Substitutions in an antibody Fv against a barstar domain protein

The target is a barstar (barnase inhibitor) domain-containing protein from Actinomycetes: MSYDLAVWEGQRPTDNRSAGRVFEDLYDRFLDDDDAVHPPTERISAFVGALLNRWRDATEDVEEASPWAAGPLICGAGGPLVYLPLRWDRAEEASAYVADLADSMGLVCFDVQENGLRP

The starting Fv is: VH: EVQLVQSGAEVKKPGASVKVSCKASGYNFFLSTMHWVRQAPGQGLEWIGGIRIVSNEIYYRRKFQGRVTMTADTSTSTVYMELSSLRSEDTAVYYCARGKYKFVRNVYYLEYWGQGTLVTVSS VL: DVQVTQSPSSLSASVGDRVTITCRSSQSLLDSDGYNSLSWYLHKPGKAPQLLIYDASTRASGVPDRFSGSGSGTDFTLTISSLQPEDFATYYCLQYQNDPNTFGQGTKVEIK

The predicted pose of the binder on its target:
């Protein structure tokens, strides 16, 4: 079981319901596109890189010290969106860090578990 | 192009186990769901279970609970279904199907299907 | 489990006929956002099932416009406006509002 966050590049939605619709639209267009695989934007790539500077990727995490439930983390990214699965037992700390970093980089962070914007 | 390619037909004796594979390509396997559906001779379609790859969340239909195991290997984009304690009524064509997951609604429907794997259980 | 019952179990029809198949659910499939979690599939022997309709009324990509879905709540209909030779098959509905997802028992459409 994982605690999932979504982070994307774009205008911050005005409320949680509209945020959920933006998430679903971006997911369908960039992560679940039957016709193409979409490389992440430079900004999303940089964001993923910054996360991996804090905690190594799940594929390189032999001792299970990182909060990522699956990897490579970049495989969850497409276009302006990255989907981030967190280990449940690490979710409180890691979700707070992800949300803070996203905010500092001008990105929108959406909590898929709580169906709402962070912060 | 989305493709689901299943392993070949199997003949098993009652009491044995079978493991069917489903290799995916042409979409983001990491973020997808995979489902198994079977059709016994002369019968309709019967959902067996599903797996959400990224979270390893697995759901089995109650009648298969305890006999079915689903696993995924993200490095090879492959899902496996193992059915144990086989009986003659388990003779069926087994399909894998990729689920389109709707996050806000927390539901899925079966969009693309594998070619099917015939499993025959006979003494 | 949610029960899904199709009617009729089989029918005979000629090319050009209008065919309707119904699907009734034991519980409402309508969610709070106004979506009905019901899909329709076509299945021919020796072939993989094919998605026709999802969310009760939305046609899947590449599906001819002679196929349409309607209904809400517990009662749903698949309509084939003018039956073609390739449409002789078994049709299934699937509810996906509640776990476990459940299929109807199927409706076989045969040539008259």
């Amino acid at each position: 079981m994982s605690y999932d966050l979504a982070v994307w590049e774009g205008q911050r939605p005005t409320d949680n319901r509209s945020a959920g619709r933006v998430f679903e639209d971006l997911y369908d267009r960039f992560l679940d596109d039957d016709d193409a695989v979409h490389p992440p934007t430079e900004r999303i790539s940089a964001f993923v890189g910054a996360l991996l500077n804090r905690w190594r990727d799940a594929t390189e995490d032999v001792e299970e010290a990182s909060p990522w439930a699956a990897g490579p983390l970049i495989c969850g990214a497409g276009g302006p969106l990255v989907y981030l699965p967190l280990r449940w037992d690490r979710a409180e700390e890691a979700s707070a860090y992800v949300a803070d970093l996203a905010d500092s980089m001008g990105l929108v962070c959406f909590d898929v578990q709580e169906n709402g914007l962070r912060p | 192009e989305v493709q689901l390619v299943q392993s070949g037909a199997e003949v098993k004796k009652p009491g044995a186990s079978v493991k069917v594979s489903c290799k995916a390509s042409g979409y983001n396997f990491f973020l997808s769901t995979m489902h198994w559906v079977r059709q016994a001779p002369g019968q309709g379609l019967e959902w067996i279970g599903g797996i959400r790859i990224v979270s390893n969340e697995i759901y089995y239909r109650r009648k298969f609970q305890g006999r079915v195991t689903m696993t995924a290997d993200t490095s090879t984009s492959t899902v496996y279904m193992e059915l144990s304690s086989l009986r003659s009524e388990d003779t069926a064509v087994y399909y894998c199907a990729r689920g389109k997951y709707k996050f806000v609604r927390n539901v899925y429907y079966l969009e693309y299907w594998g070619q099917g794997t015939l499993v025959t259980v006979s003494s | 489990d949610v029960q899904v019952t199709q009617s009729p179990s089989s029918l005979s029809a000629s090319v050009g006929d209008r065919v309707t198949i119904t699907c009734r659910s034991s519980q409402s499939l309508l969610d709070s956002d106004g979506y009905n979690s019901l899909s329709w599939y076509l299945h021919k022997p020796g072939k993989a099932p094919q998605l026709l309709i999802y969310d009760a009324s939305t046609r899947a990509s590449g599906v001819p416009d002679r196929f349409s879905g309607s209904g809400s709540g517990t009662d749903f209909t698949l309509t084939i406006s003018s039956l073609q030779p390739e449409d002789f098959a078994t049709y299934y509905c699937l509810q996906y509002q509640n776990d476990p997802n459940t299929f109807g028992q199927g409706t076989k459409v045969e040539i008259k």

The site includes a helical face with F23, E24, Y27 and L31, an acidic loop from D32 to D34, strand residues D4, Y83 and P85, and the stretch from A69 to A77. Antibody residues carry VH or VL, target residues have no prefix, and numbering is sequential along each chain. Structures and binding outcomes alike are predictions, untested by experiment. Each mutant is compared with the parent sequence, the best design so far, and only improvements are carried forward.

The first mutant is VH L31I/R52H. VH L31 lies against Y27, L31, G76 and Y83, while VH R52 pairs with D4 and hydrogen-bonds to Y83. Predicted binding is about the same. The isoleucine keeps Y27 and L31, and the histidine rests on Y83, so the D4 salt bridge seems dispensable.

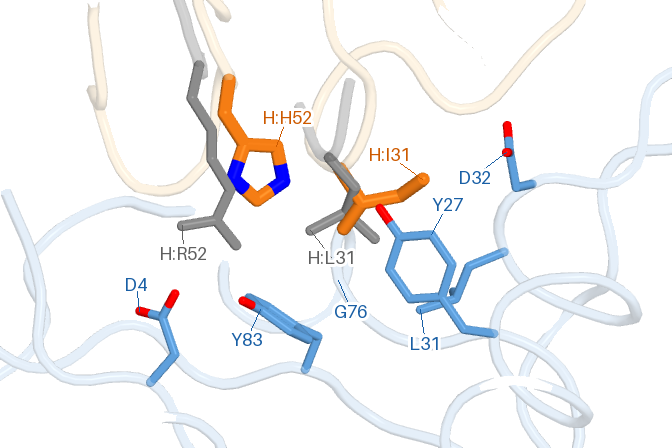
VH L31I/R52H near D4, Y27, L31 and Y83, with old side chains gray, new ones orange and target residues blue. Each close-up shows one of several predicted models, with close polar atoms joined by dashes; the description keeps to bonds found in a majority of the models.

VH F30Y/S55A with VL D33K alters a ring touching A70, G76 and P85, a serine bonded through its backbone to M1, and an aspartate paired with R17 and R21. Computed binding holds level. The tyrosine hydrogen-bonds to the A70 backbone, perhaps offsetting the loss of the M1 bond and the VL salt bridges.

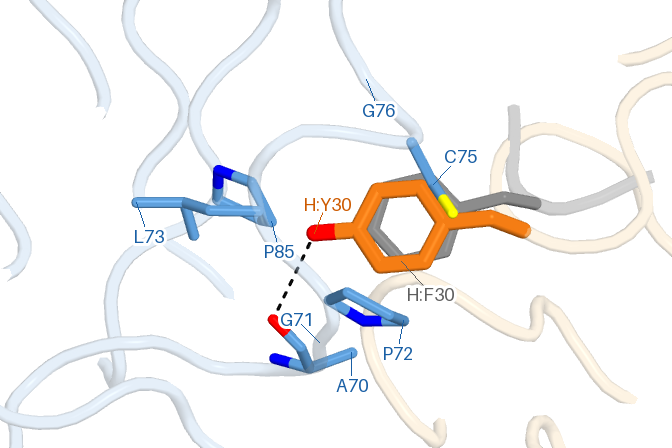
VH F30Y beside A70, G71, C75 and G76.

In VH S55F/E57M/V104Q, the serine and, marginally, the glutamate start out touching M1, and the valine meets G20. Predicted affinity falls. The complex cannot be modelled reliably, so crowding by the phenylalanine is only a guess.

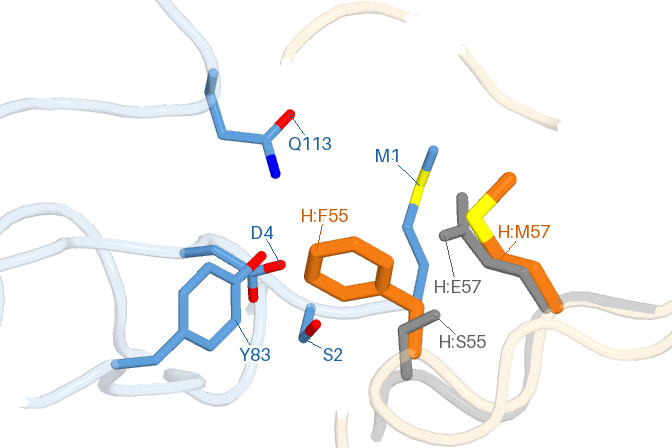
VH S55F/E57M laid onto the parent's pose, near M1, S2 and D4.

VH F30A/R98K replaces the ring over A70, G76 and P85 and the arginine bridging D32 and D34. Predicted binding is much weaker, with no dependable pose. Alanine gives up nonpolar surface, and lysine keeps the charge without arginine's forked hydrogen bonding; either could matter.

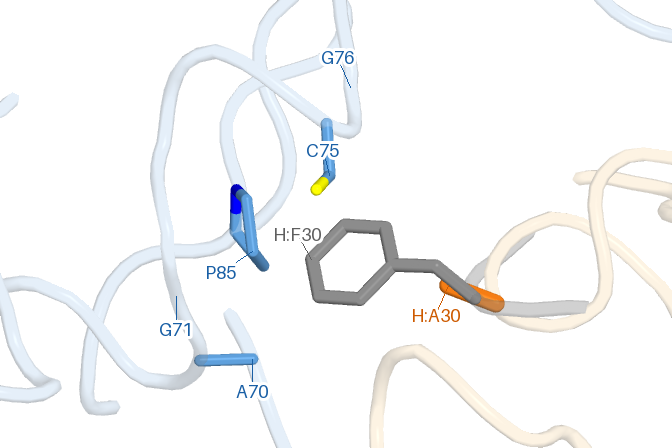
VH F30A laid onto the parent's pose, near A70, G76 and P85.

VH L31I/F103Y revisits the leucine on Y27, L31, G76 and Y83 and adds a hydroxyl to the ring contacting F23, Y27 and Y83. Computed binding goes up sharply, and this becomes the parent sequence. The Fv shifts: VH Y103 lies against F23, E24 and Y27, VH I31 touches L31, VH T74 reaches P72, and VH K100 gains a salt bridge to D34. Tyrosine may suit this partly polar surface, but neither substitution is tested alone.

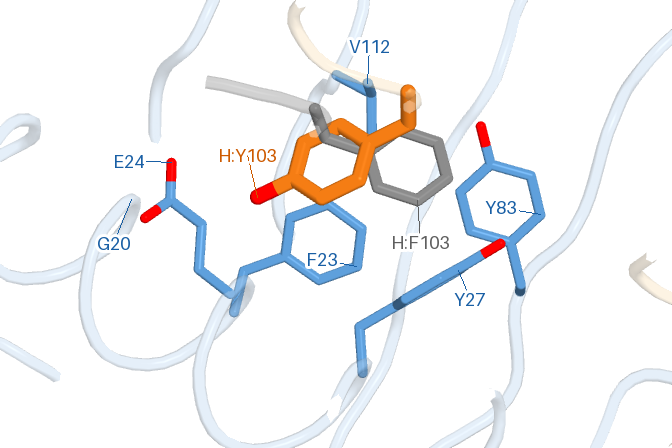
VH F103Y among F23, E24, Y27 and Y83.

Next is VH F30L/S55A/R98Y. The phenylalanine now covers A70, G71, C75 and G76, the serine only grazes the target, and the arginine still holds D32 and D34. Predicted affinity falls steeply, and no trustworthy complex emerges. Losing a flat ring, a complementary charge or both is a plausible cause.

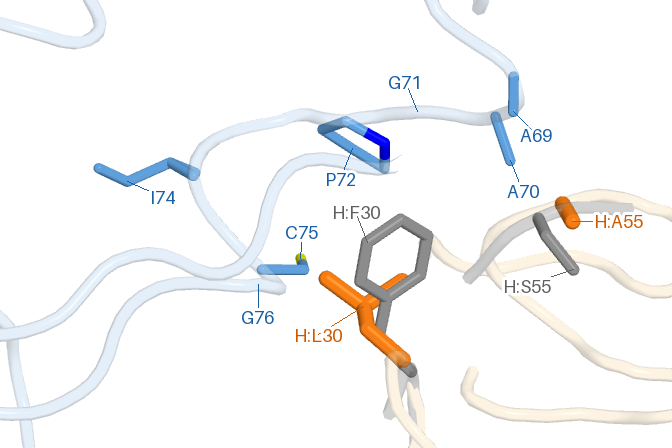
VH F30L/S55A laid onto the parent's pose, near A70, G71, C75 and G76.

VH N28K/N106R exchanges two asparagines, the first bonded to the C75 backbone, the second without a steady partner. Predicted binding is weaker. VH K28 lies along L31 and bonds to the A77 backbone instead, while VH R106 brushes V112 and Q113. These contacts do not explain the decline.

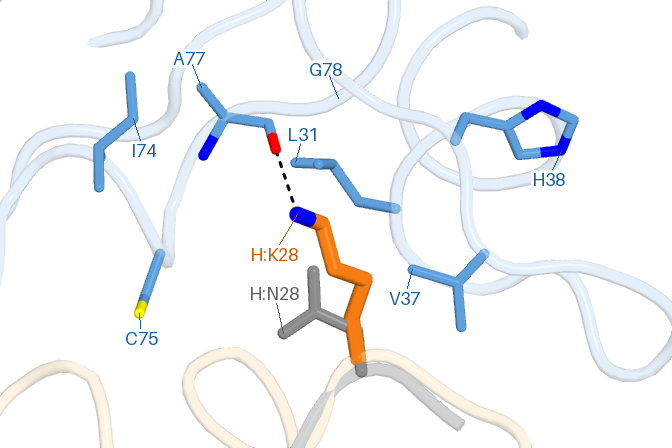
VH N28K near L31, C75 and A77.

VH N28K/K102D changes the same C75-bonded asparagine and a lysine at the fringe of D32. Computed binding goes down a long way. The pose is uncertain, but a new carboxylate near the acidic loop is probably repelled.

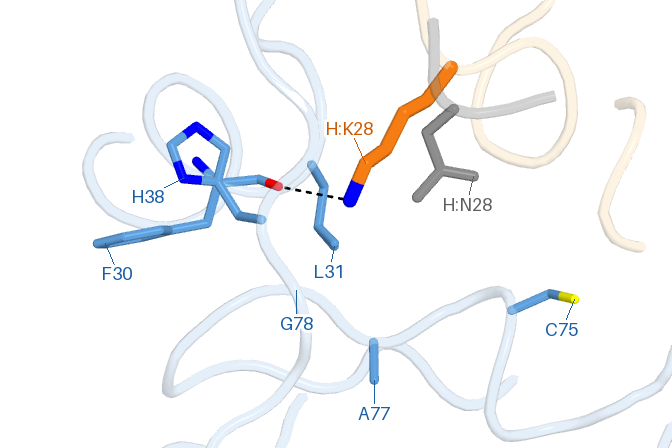
VH N28K with L31, H38, C75 and A77.

VH R98N/K100G/E111D replaces both basic residues paired with D32 and D34 and shortens a glutamate near D34. Predicted affinity falls heavily, leaving no convincing pose. Lost charge pairing is the likeliest reason, although glycine may also loosen CDR-H3.

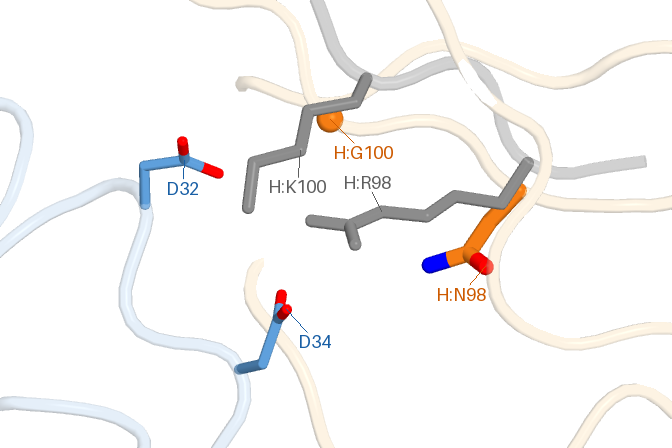
VH R98N/K100G opposite D32 and D34.

VH N106R/V107I involves two residues with no lasting target contact. Predicted binding is essentially unchanged. Neither new side chain finds a partner, which presumably explains the tolerance.

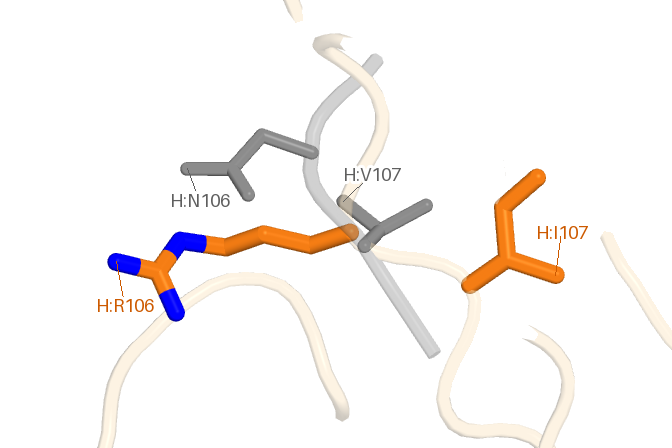
VH N106R/V107I, with no target residue close enough to draw.

In VH N28K/V104K/N106R, the two asparagine substitutions return, joined by one at a valine that skims E24. Predicted affinity rises, giving a new parent sequence. VH K28 again reaches L31 and A77, and VH K104 contacts Q113 and bonds to its backbone. VH Y101 gains hydrogen bonds to D4 and Y27, while VH R52 releases D4 and Y83, and VH R98 releases D32. Only VH V104K separates this mutant from VH N28K/N106R, so it earns the credit in this background, perhaps because a long cationic side chain suits the acidic surroundings.

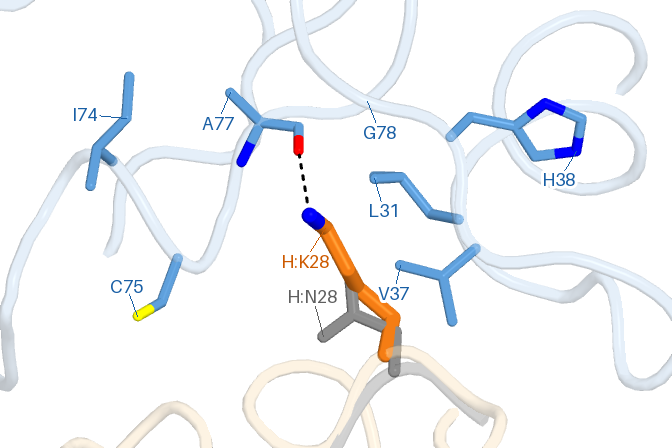
VH N28K alongside L31, V37, C75 and A77.

VH F30H/Y101I changes the ring spanning A70, G71, C75, G76 and P85, and the tyrosine that rests on Y83 and bonds to D4 and Y27. Predicted binding is far weaker. With no reliable structure, one can only suspect that histidine is too polar, or that isoleucine cannot stand in for a ring.

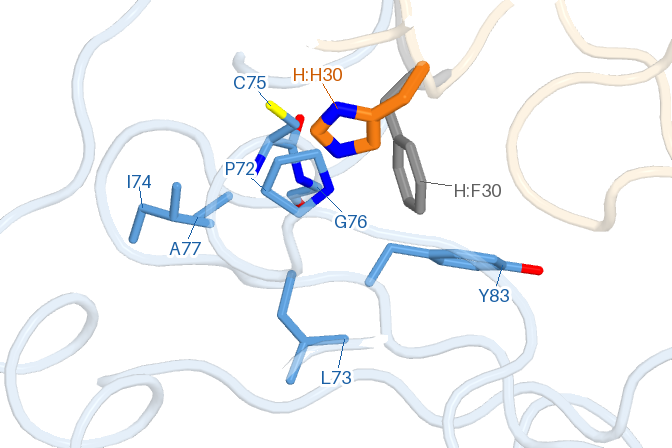
VH F30H laid onto the parent's pose, near C75, G76 and Y83.

VH I31F/K102D with VL Y35K replaces an isoleucine against Y27, L31 and Y83, a lysine now paired with D28 and D32, and a tyrosine without steady contacts. Computed binding goes down markedly. VH F31 keeps the isoleucine's neighbours and adds G76, but VH D102 and VL K35 engage nothing. The charge reversal is the main suspect, since both mutants carrying it fare badly.

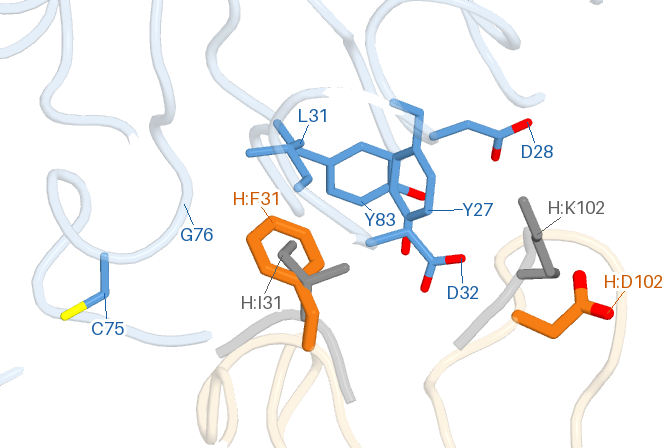
VH I31F/K102D near Y27, D28, L31 and D32.

VH K104R with VL Q97G swaps the lysine on Q113 and a glutamine with no stable partner. Predicted affinity stays about where it was. The arginine only grazes V112 and N115, and the glycine makes no steady contact, suggesting that charge at VH 104 counts for more than the Q113 bond.

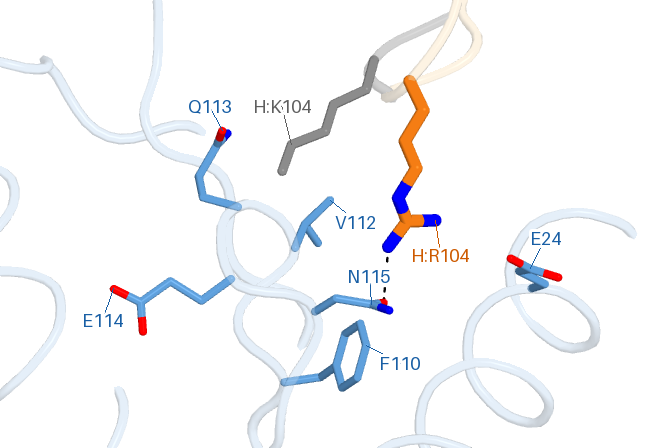
VH K104R near E24, V112, Q113 and N115.

VH V54I/Y101I/Y103H alters a valine on Y83 and P85, the tyrosine at D4, Y27 and Y83, and the tyrosine at F23, E24 and V112. Computed binding goes down substantially. VH I54 retains the valine's contacts, but VH I101 keeps only its backbone bond to Y27, and VH H103 loses V112 and the hydrogen bond to E24. Reduced aromatic packing probably contributes.

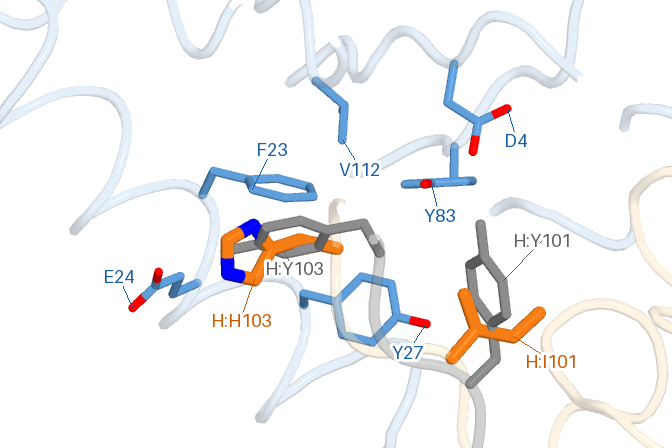
VH Y101I/Y103H among D4, F23, E24, Y27 and Y83.

VH R52I/Y101F removes an arginine that has lost its target contacts and the hydroxyl of the tyrosine bonded to D4. Predicted binding is stronger, and both substitutions enter the parent sequence. VH F101 keeps Y83 and the backbone bond to Y27, so the ring seems to matter more than the D4 bond. VH I52 has no steady partner, and the contacts leave the gain unexplained.

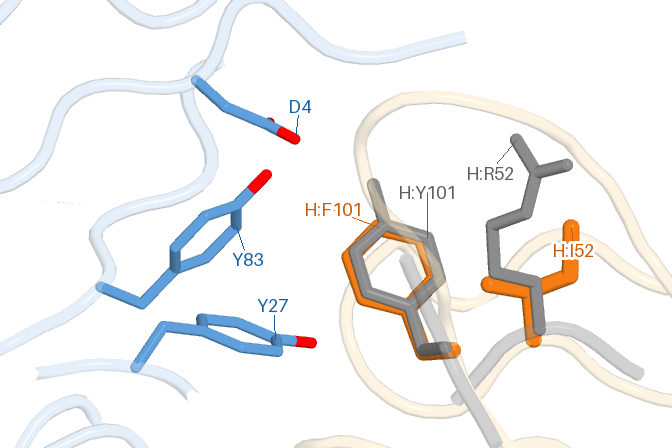
VH R52I/Y101F near D4, Y27 and Y83.

VH G26F/K28D replaces a glycine lightly touching D33, D34 and V37, and the lysine on L31 and A77. Predicted affinity falls sharply, without a credible pose. Either bulk or negative charge beside the acidic loop could be responsible.

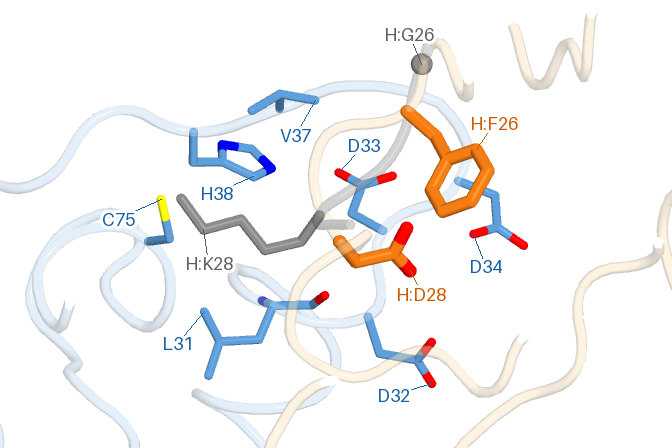
VH G26F/K28D laid onto the parent's pose, near L31, D33, D34 and V37.

The best design carries VH N28K/L31I/R52I/Y101F/F103Y/V104K/N106R, and its predicted binding is much stronger than at the start: VH: EVQLVQSGAEVKKPGASVKVSCKASGYKFFISTMHWVRQAPGQGLEWIGGIIIVSNEIYYRRKFQGRVTMTADTSTSTVYMELSSLRSEDTAVYYCARGKFKYKRRVYYLEYWGQGTLVTVSS VL: DVQVTQSPSSLSASVGDRVTITCRSSQSLLDSDGYNSLSWYLHKPGKAPQLLIYDASTRASGVPDRFSGSGSGTDFTLTISSLQPEDFATYYCLQYQNDPNTFGQGTKVEIK

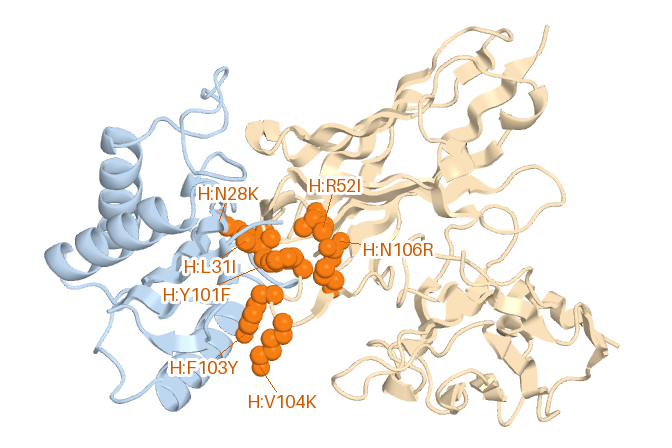
The final complex, with the target pale blue, the Fv pale orange and side chains that differ from the start as orange spheres.

The predictions favor a VH-led interface with a nonpolar centre and a positive rim. They prefer large aromatic rings at VH 30 over A70, G71, C75 and G76, at VH 101 on Y83, and at VH 103 against F23 and Y27, where the best design has tyrosine. Aliphatic VH I31 and VH V54 fill in around L31, Y83 and P85. In the final model, VH R98 and VH K100 pair with the acidic loop, and VH K104 pairs with E24. The things to avoid are acids at VH 28 or VH 102, loss of the basic residues facing D32 and D34, and smaller or nonaromatic replacements for the three rings, although each of these warnings rests on mutants with several substitutions.